A binder for this site on an Rrf2 family transcriptional regulator had to cover hydrophobic side chains on the target's strands while accommodating the polar backbone of the adjoining loops and a glutamate on a nearby helix. Burying nonpolar surface is generally favorable, but polar groups that lose their water need new partners.

Target sequence: MIQVTKAGEYGLRALAYLVNQGPGVKVSIAEISQARQIPEPYLRKLLKPLIQKGILVSIRGVAGGVMVGRPLEEITFLEVIEALEGPINLNTCLVHNETCQFIGDCGMHPVWIEAQEAMFKILGGKTLNALLDPH

Starting sequence of the 67-residue minibinder: SRREARRAMIRRNRARLEASEGMPLPEFRRLYERFMRDAAPWEDEDDPALDELIIRYVRAYFAVAAQ

All structures and binding effects described here were predicted by a model, and none was measured experimentally.

The binder's third helix lay across target Val57, Ile59 and Met67 and reached toward Pro23 and Pro71, while its second helix approached target Gly69 and Glu74. Each variant was made by mutating the template, meaning the best binder so far, and was compared with it.

The loop mutation Asp44Gln left predicted binding unchanged. Both side chains only grazed target Arg60. Binder Asp46 gained contact with target Gly61 while some packing on target Val57 and Ile59 was lost, and the starting design remained the template.

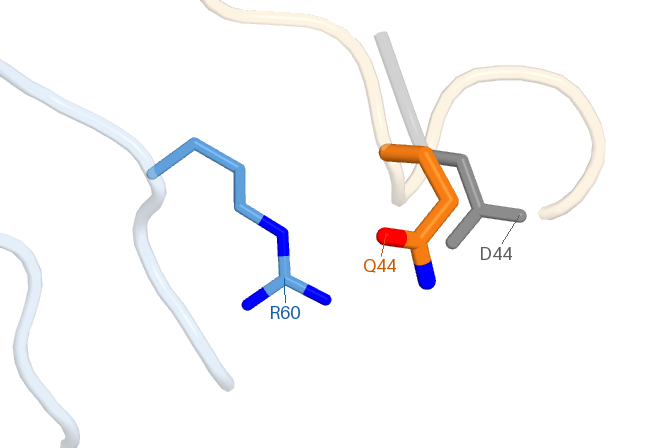
Asp44Gln near target Arg60, with the old side chain in gray, the new one in orange and the target in blue. In every panel, a dashed line is a polar contact in that particular model; the description keeps to bonds found in a majority of the models.

Tyr61Asn, in helix 3, sharply decreased predicted affinity. The tyrosine had rested against target Arg70, Pro71 and Glu74 and hydrogen-bonded to the glutamate. Asparagine is probably too short to do both jobs, although the variant could not be placed reliably on the target.

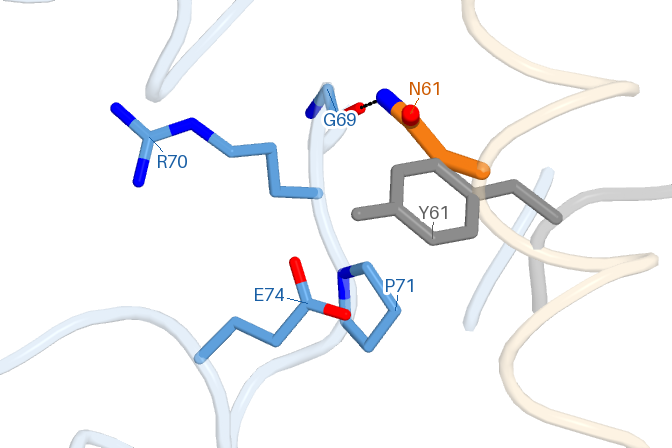
Tyr61Asn with target Gly69, Arg70, Pro71 and Glu74.

With Ile54Leu, also in helix 3, predicted binding was improved. Isoleucine had touched target Val57 and Ile59, whereas leucine kept only Ile59. However, binder Ile55 now reached target Gly24, and binder Phe62 reached target Leu72, so moving the side-chain branch away from the backbone may have let the helix settle better. This variant became the template.

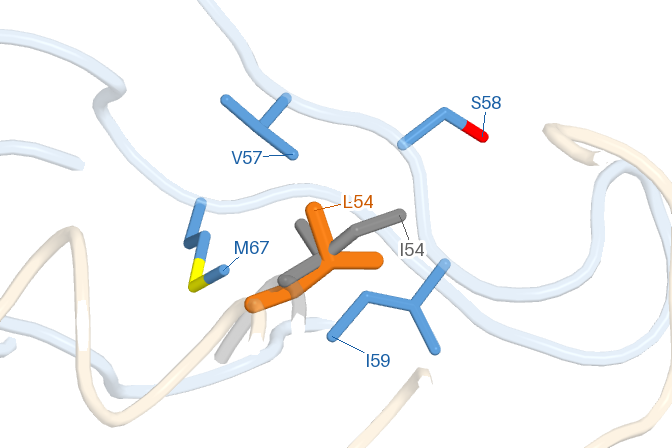
Ile54Leu among target Val57, Ser58, Ile59 and Met67.

Arg59Ala, further along helix 3, was predicted to destabilize the complex severely. In the template, the arginine lay against target Pro23 and Gly24 and hydrogen-bonded to the Pro23 backbone. Alanine made no lasting contact, and the newly gained contacts of binder Ile55 and Phe62 disappeared. The long hydrogen-bond donor apparently tethered the helix to this loop.

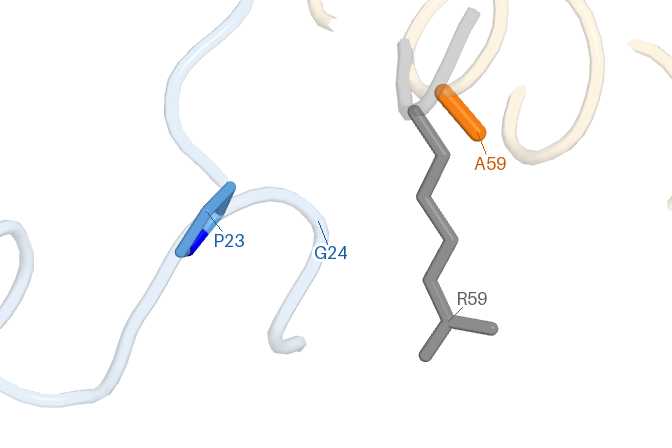
Arg59Ala beside target Pro23 and Gly24.

In helix 2, Arg29Ile greatly reduced predicted binding. Arginine had formed a salt bridge with target Glu74, which a hydrocarbon side chain cannot replace. That loss is a plausible cause, but the variant's modelled position was too uncertain to interpret.

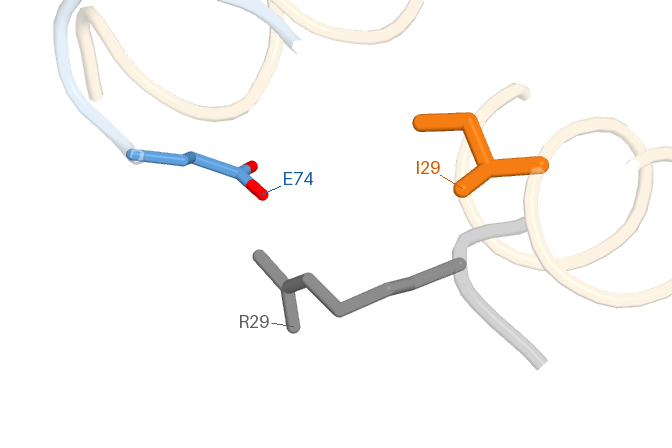
Arg29Ile near target Glu74, with the variant superimposed on the template's pose.

The triple mutation Glu4Arg/Asp51Ser/Val64Arg increased predicted affinity. Positions 4 (helix 1) and 64 (helix 3) had no persistent target contact before or after. At position 51 in helix 3, aspartate's packing against target Ile59 gave way to a hydrogen bond from serine to the backbone of target Arg60. Binder Ile55 exchanged target Gly24 for Lys26, binder Val58 gained contact with target Val57, and binder Phe62 lost target Leu72. No single mutation could be credited, and all three were carried forward.

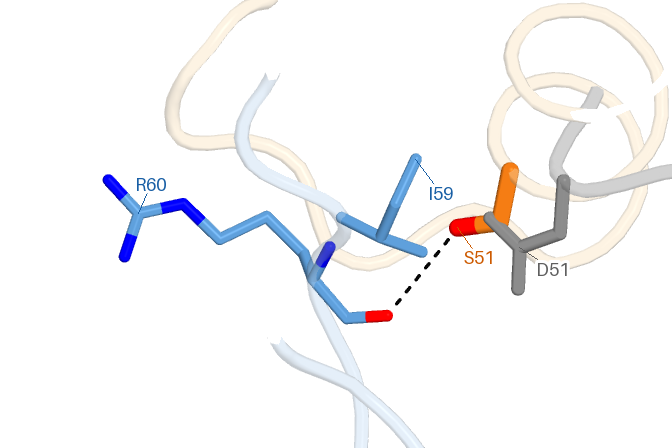
Asp51Ser with target Ile59 and Arg60.

Ser51Gly had no appreciable effect on predicted affinity. Glycine gave up the hydrogen bond to target Arg60 and only brushed Ile59, while binder Leu54 picked up target Val57. The bond therefore seemed dispensable, although the template kept serine.

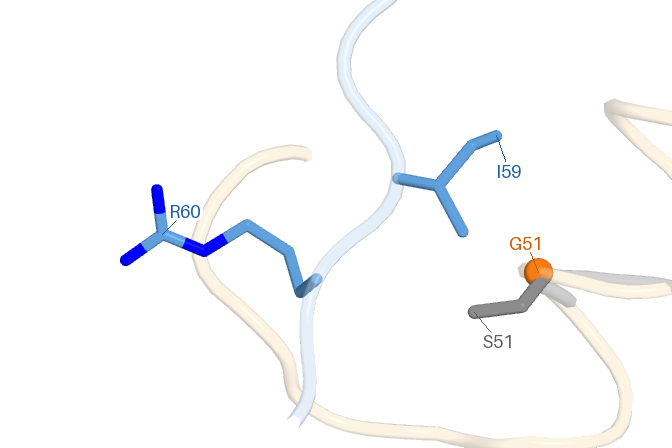
Ser51Gly beside target Ile59 and Arg60.

Predicted binding was greatly reduced by Met36Ala/Ser51Glu/Phe62Trp. In helix 2, alanine lost methionine's contact with target Val57. In helix 3, Glu51 replaced serine's hydrogen bond with a salt bridge to target Lys26 and packing against Ile59. Trp62 retained phenylalanine's contacts with target Pro23, Val68, Arg70 and Pro71, added Gly22 and Leu72, and hydrogen-bonded to the backbone of Gly69 and Arg70.

Elsewhere, a salt bridge to target Arg60 passed from binder Asp44 to Asp46, and binder Leu54 reached target Met67, but binder Tyr32 and Ile55 lost target Gly69 and Lys26, respectively. The new interactions evidently did not offset the cost, which could not be assigned to any one mutation.

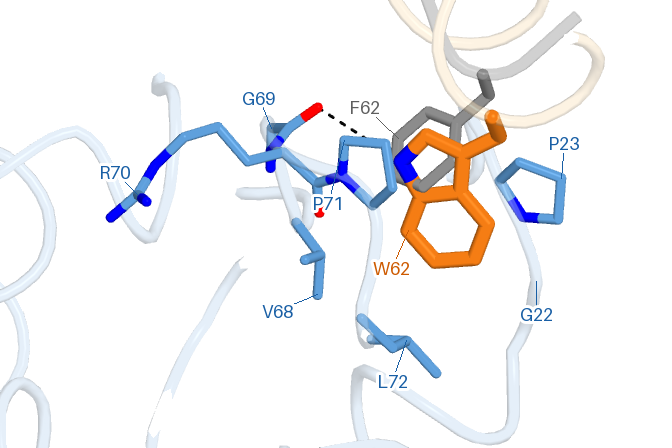
Phe62Trp with target Gly22, Pro23 and Val68 through Leu72.

Arg29Tyr caused a large decrease in predicted affinity. No reliable binding geometry emerged for this variant. Tyrosine can donate a hydrogen bond but has no positive charge, so it was probably a poor substitute in the pairing with target Glu74.

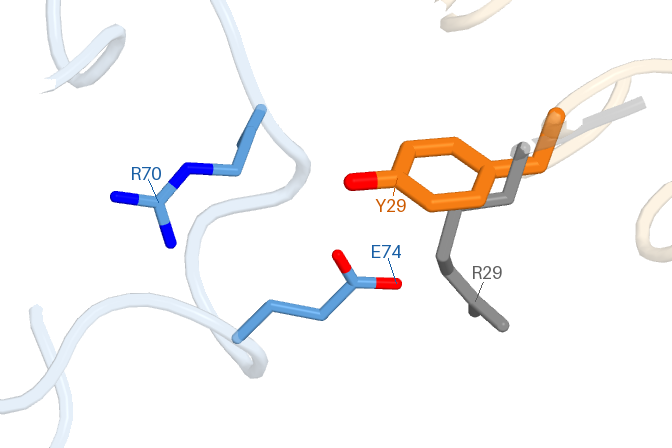
Arg29Tyr near target Arg70 and Glu74.

Leu54Phe was predicted to destabilize the complex strongly. The ring kept leucine's contact with target Ile59 and added Val57, so the contacts alone did not explain the result. A rigid aromatic group may have been too bulky for a close fit against the strand.

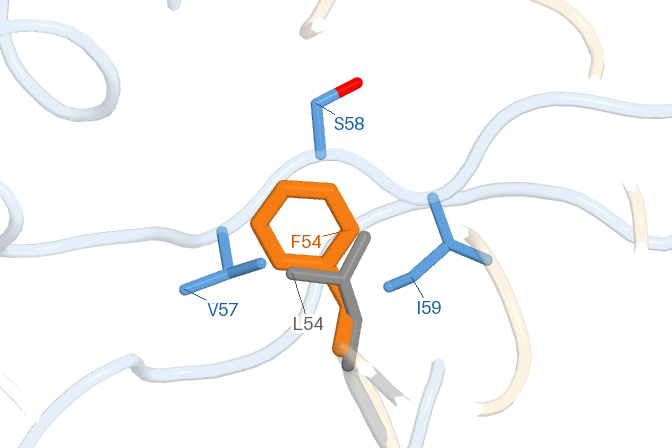
Leu54Phe with target Val57, Ser58 and Ile59.

With Leu54Ala, predicted affinity fell steeply. Alanine still touched target Ile59, but binder Ile55 lost that residue and binder Val58 lost target Val57. Together with the isoleucine and phenylalanine results, this suggested that both size and shape at position 54 governed how the helix sat.

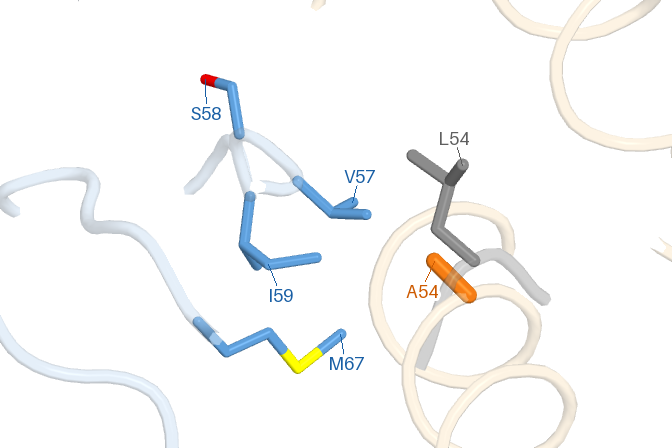
Leu54Ala among target Val57, Ser58, Ile59 and Met67.

Phe62His improved predicted binding. Histidine remained against target Pro23 and Val68, gave up Arg70 and Pro71, and formed a hydrogen bond to the Val68 backbone. A compact polar ring may suit this position because it can cover nonpolar surface while satisfying a main-chain group. The mutation joined the template.

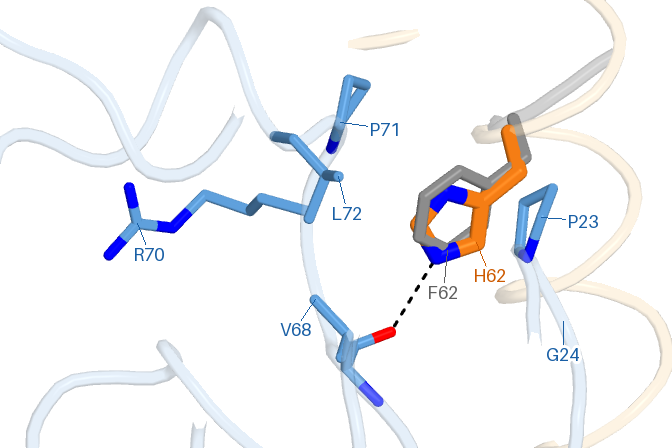
Phe62His with target Pro23, Val68, Arg70, Pro71 and their neighbors.

Predicted binding was unchanged by the loop mutation Glu45Asp, which was not retained. Either acid made only glancing contact with target Arg60, so shortening the side chain while preserving its charge presumably altered little.

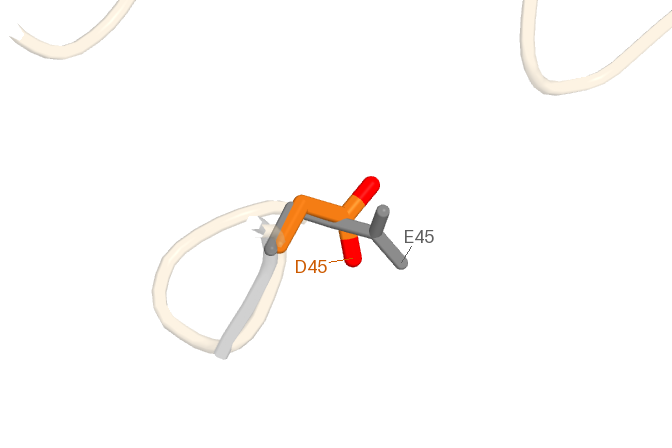
Glu45Asp, with no target residue near enough to be drawn.

Tyr32Asn, in helix 2, left predicted affinity about the same. Tyrosine's hydrogen bond to the backbone of target Gly69 dwindled to a marginal contact, while binder Leu54 gained target Val57. Either the bond contributed little or the new packing compensated for it. The template kept tyrosine.

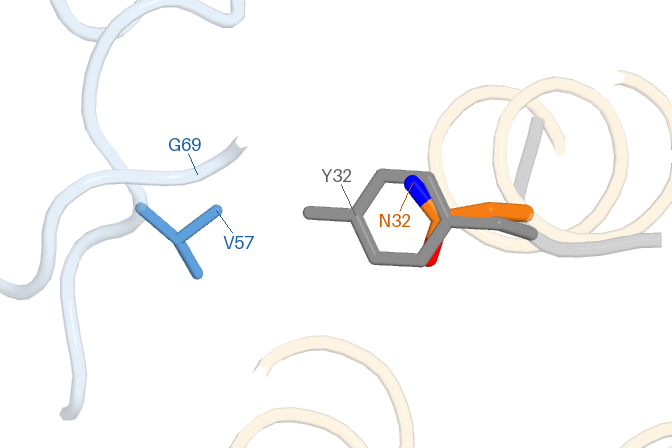
Tyr32Asn with target Val57 and Gly69.

In helix 3, Ile55Tyr greatly reduced predicted binding. Isoleucine had nestled among target Lys26, Ile59 and Met67, of which tyrosine kept only Met67. Binder Leu54 and His62 gained target Val57 and Gly24, respectively, but the long, flat ring probably could not fill the space as the branched side chain had.

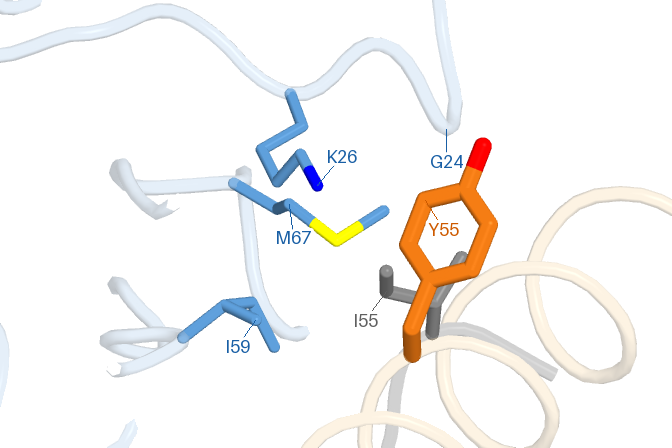
Ile55Tyr among target Gly24, Lys26, Ile59 and Met67.

Ser51Ala was predicted neither to stabilize nor to destabilize the complex, and serine stayed. Alanine lacked the hydrogen bond to the target backbone and merely skimmed Ile59 and Arg60. As with glycine, the result implied that a small residue sufficed without a hydroxyl.

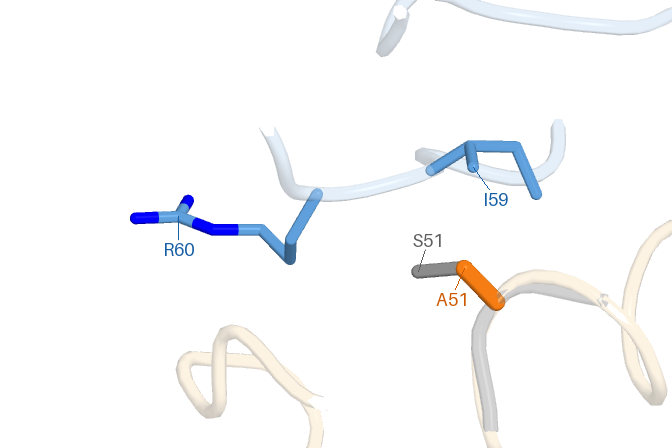
Ser51Ala near target Ile59 and Arg60.

Arg29Asn decreased predicted affinity. The short, neutral amide scarcely reached target Glu74, and the salt bridge was lost, although binder His62 gained contact with target Arg70. Aliphatic, aromatic and polar replacements had now all fared worse than arginine, pointing to a need for its charge and reach.

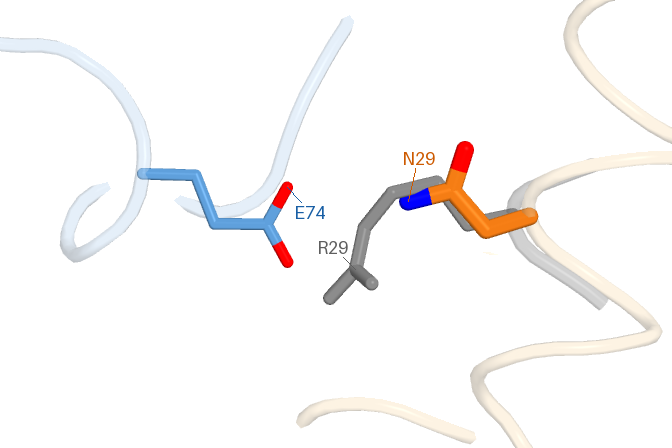
Arg29Asn beside target Glu74.

The loop mutation Asp46Tyr produced a large drop in predicted affinity. Aspartate had hardly touched target Arg60 and Gly61, whereas tyrosine lay against both, so lost packing was not the explanation. Removing a negative charge near the arginine, or crowding the loop, may have been responsible.

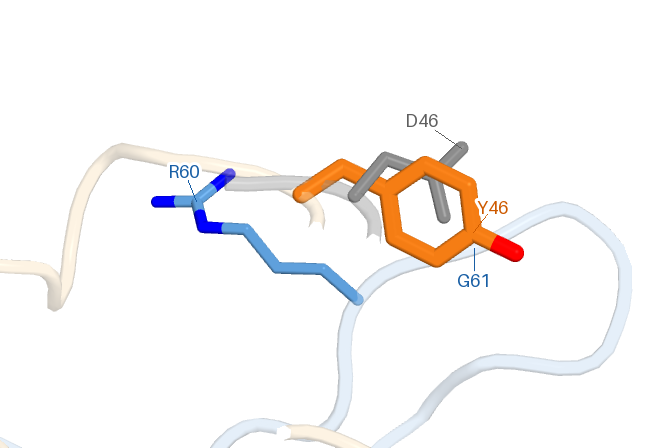
Asp46Tyr with target Arg60 and Gly61.

The best design overall was Glu4Arg/Asp51Ser/Ile54Leu/Phe62His/Val64Arg. Its predicted binding was greatly improved over that of the starting design, and its interface was modelled with confidence.

Final sequence: SRRRARRAMIRRNRARLEASEGMPLPEFRRLYERFMRDAAPWEDEDDPALSELLIRYVRAYHARAAQ

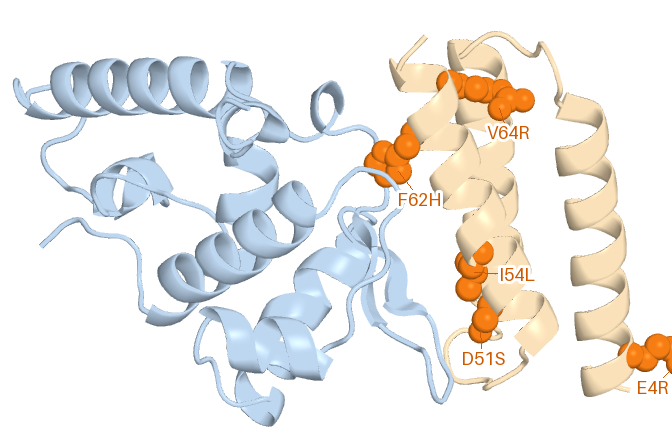
The final complex, with the target in pale blue, the binder in pale orange and the side chains that differ from the start as orange spheres.

For this target, the predictions favored a helix with medium-sized aliphatic side chains, binder Leu54, Ile55 and Val58, covering target Val57, Ile59 and Met67. Around that core they favored residues that combine packing with hydrogen bonding: a long donor, Arg59, at the target's Pro23–Gly24 loop; an aromatic hydroxyl, Tyr61, at target Pro71 and Glu74; and a small polar ring, His62, at target Pro23 and Val68. From helix 2, the long, cationic Arg29 supplied a charged partner for target Glu74.

Binder position 51 accepted serine, glycine or alanine, and positions 32, 44 and 45 tolerated the polar replacements tried. The predictions argued against aromatic residues at binder positions 46, 54 and 55, short side chains at 54, 59 and 61, and neutral residues at 29. Additional contacts alone were an unreliable guide to predicted affinity, which appeared to depend more on close fit in the core and suitable polar partners around it.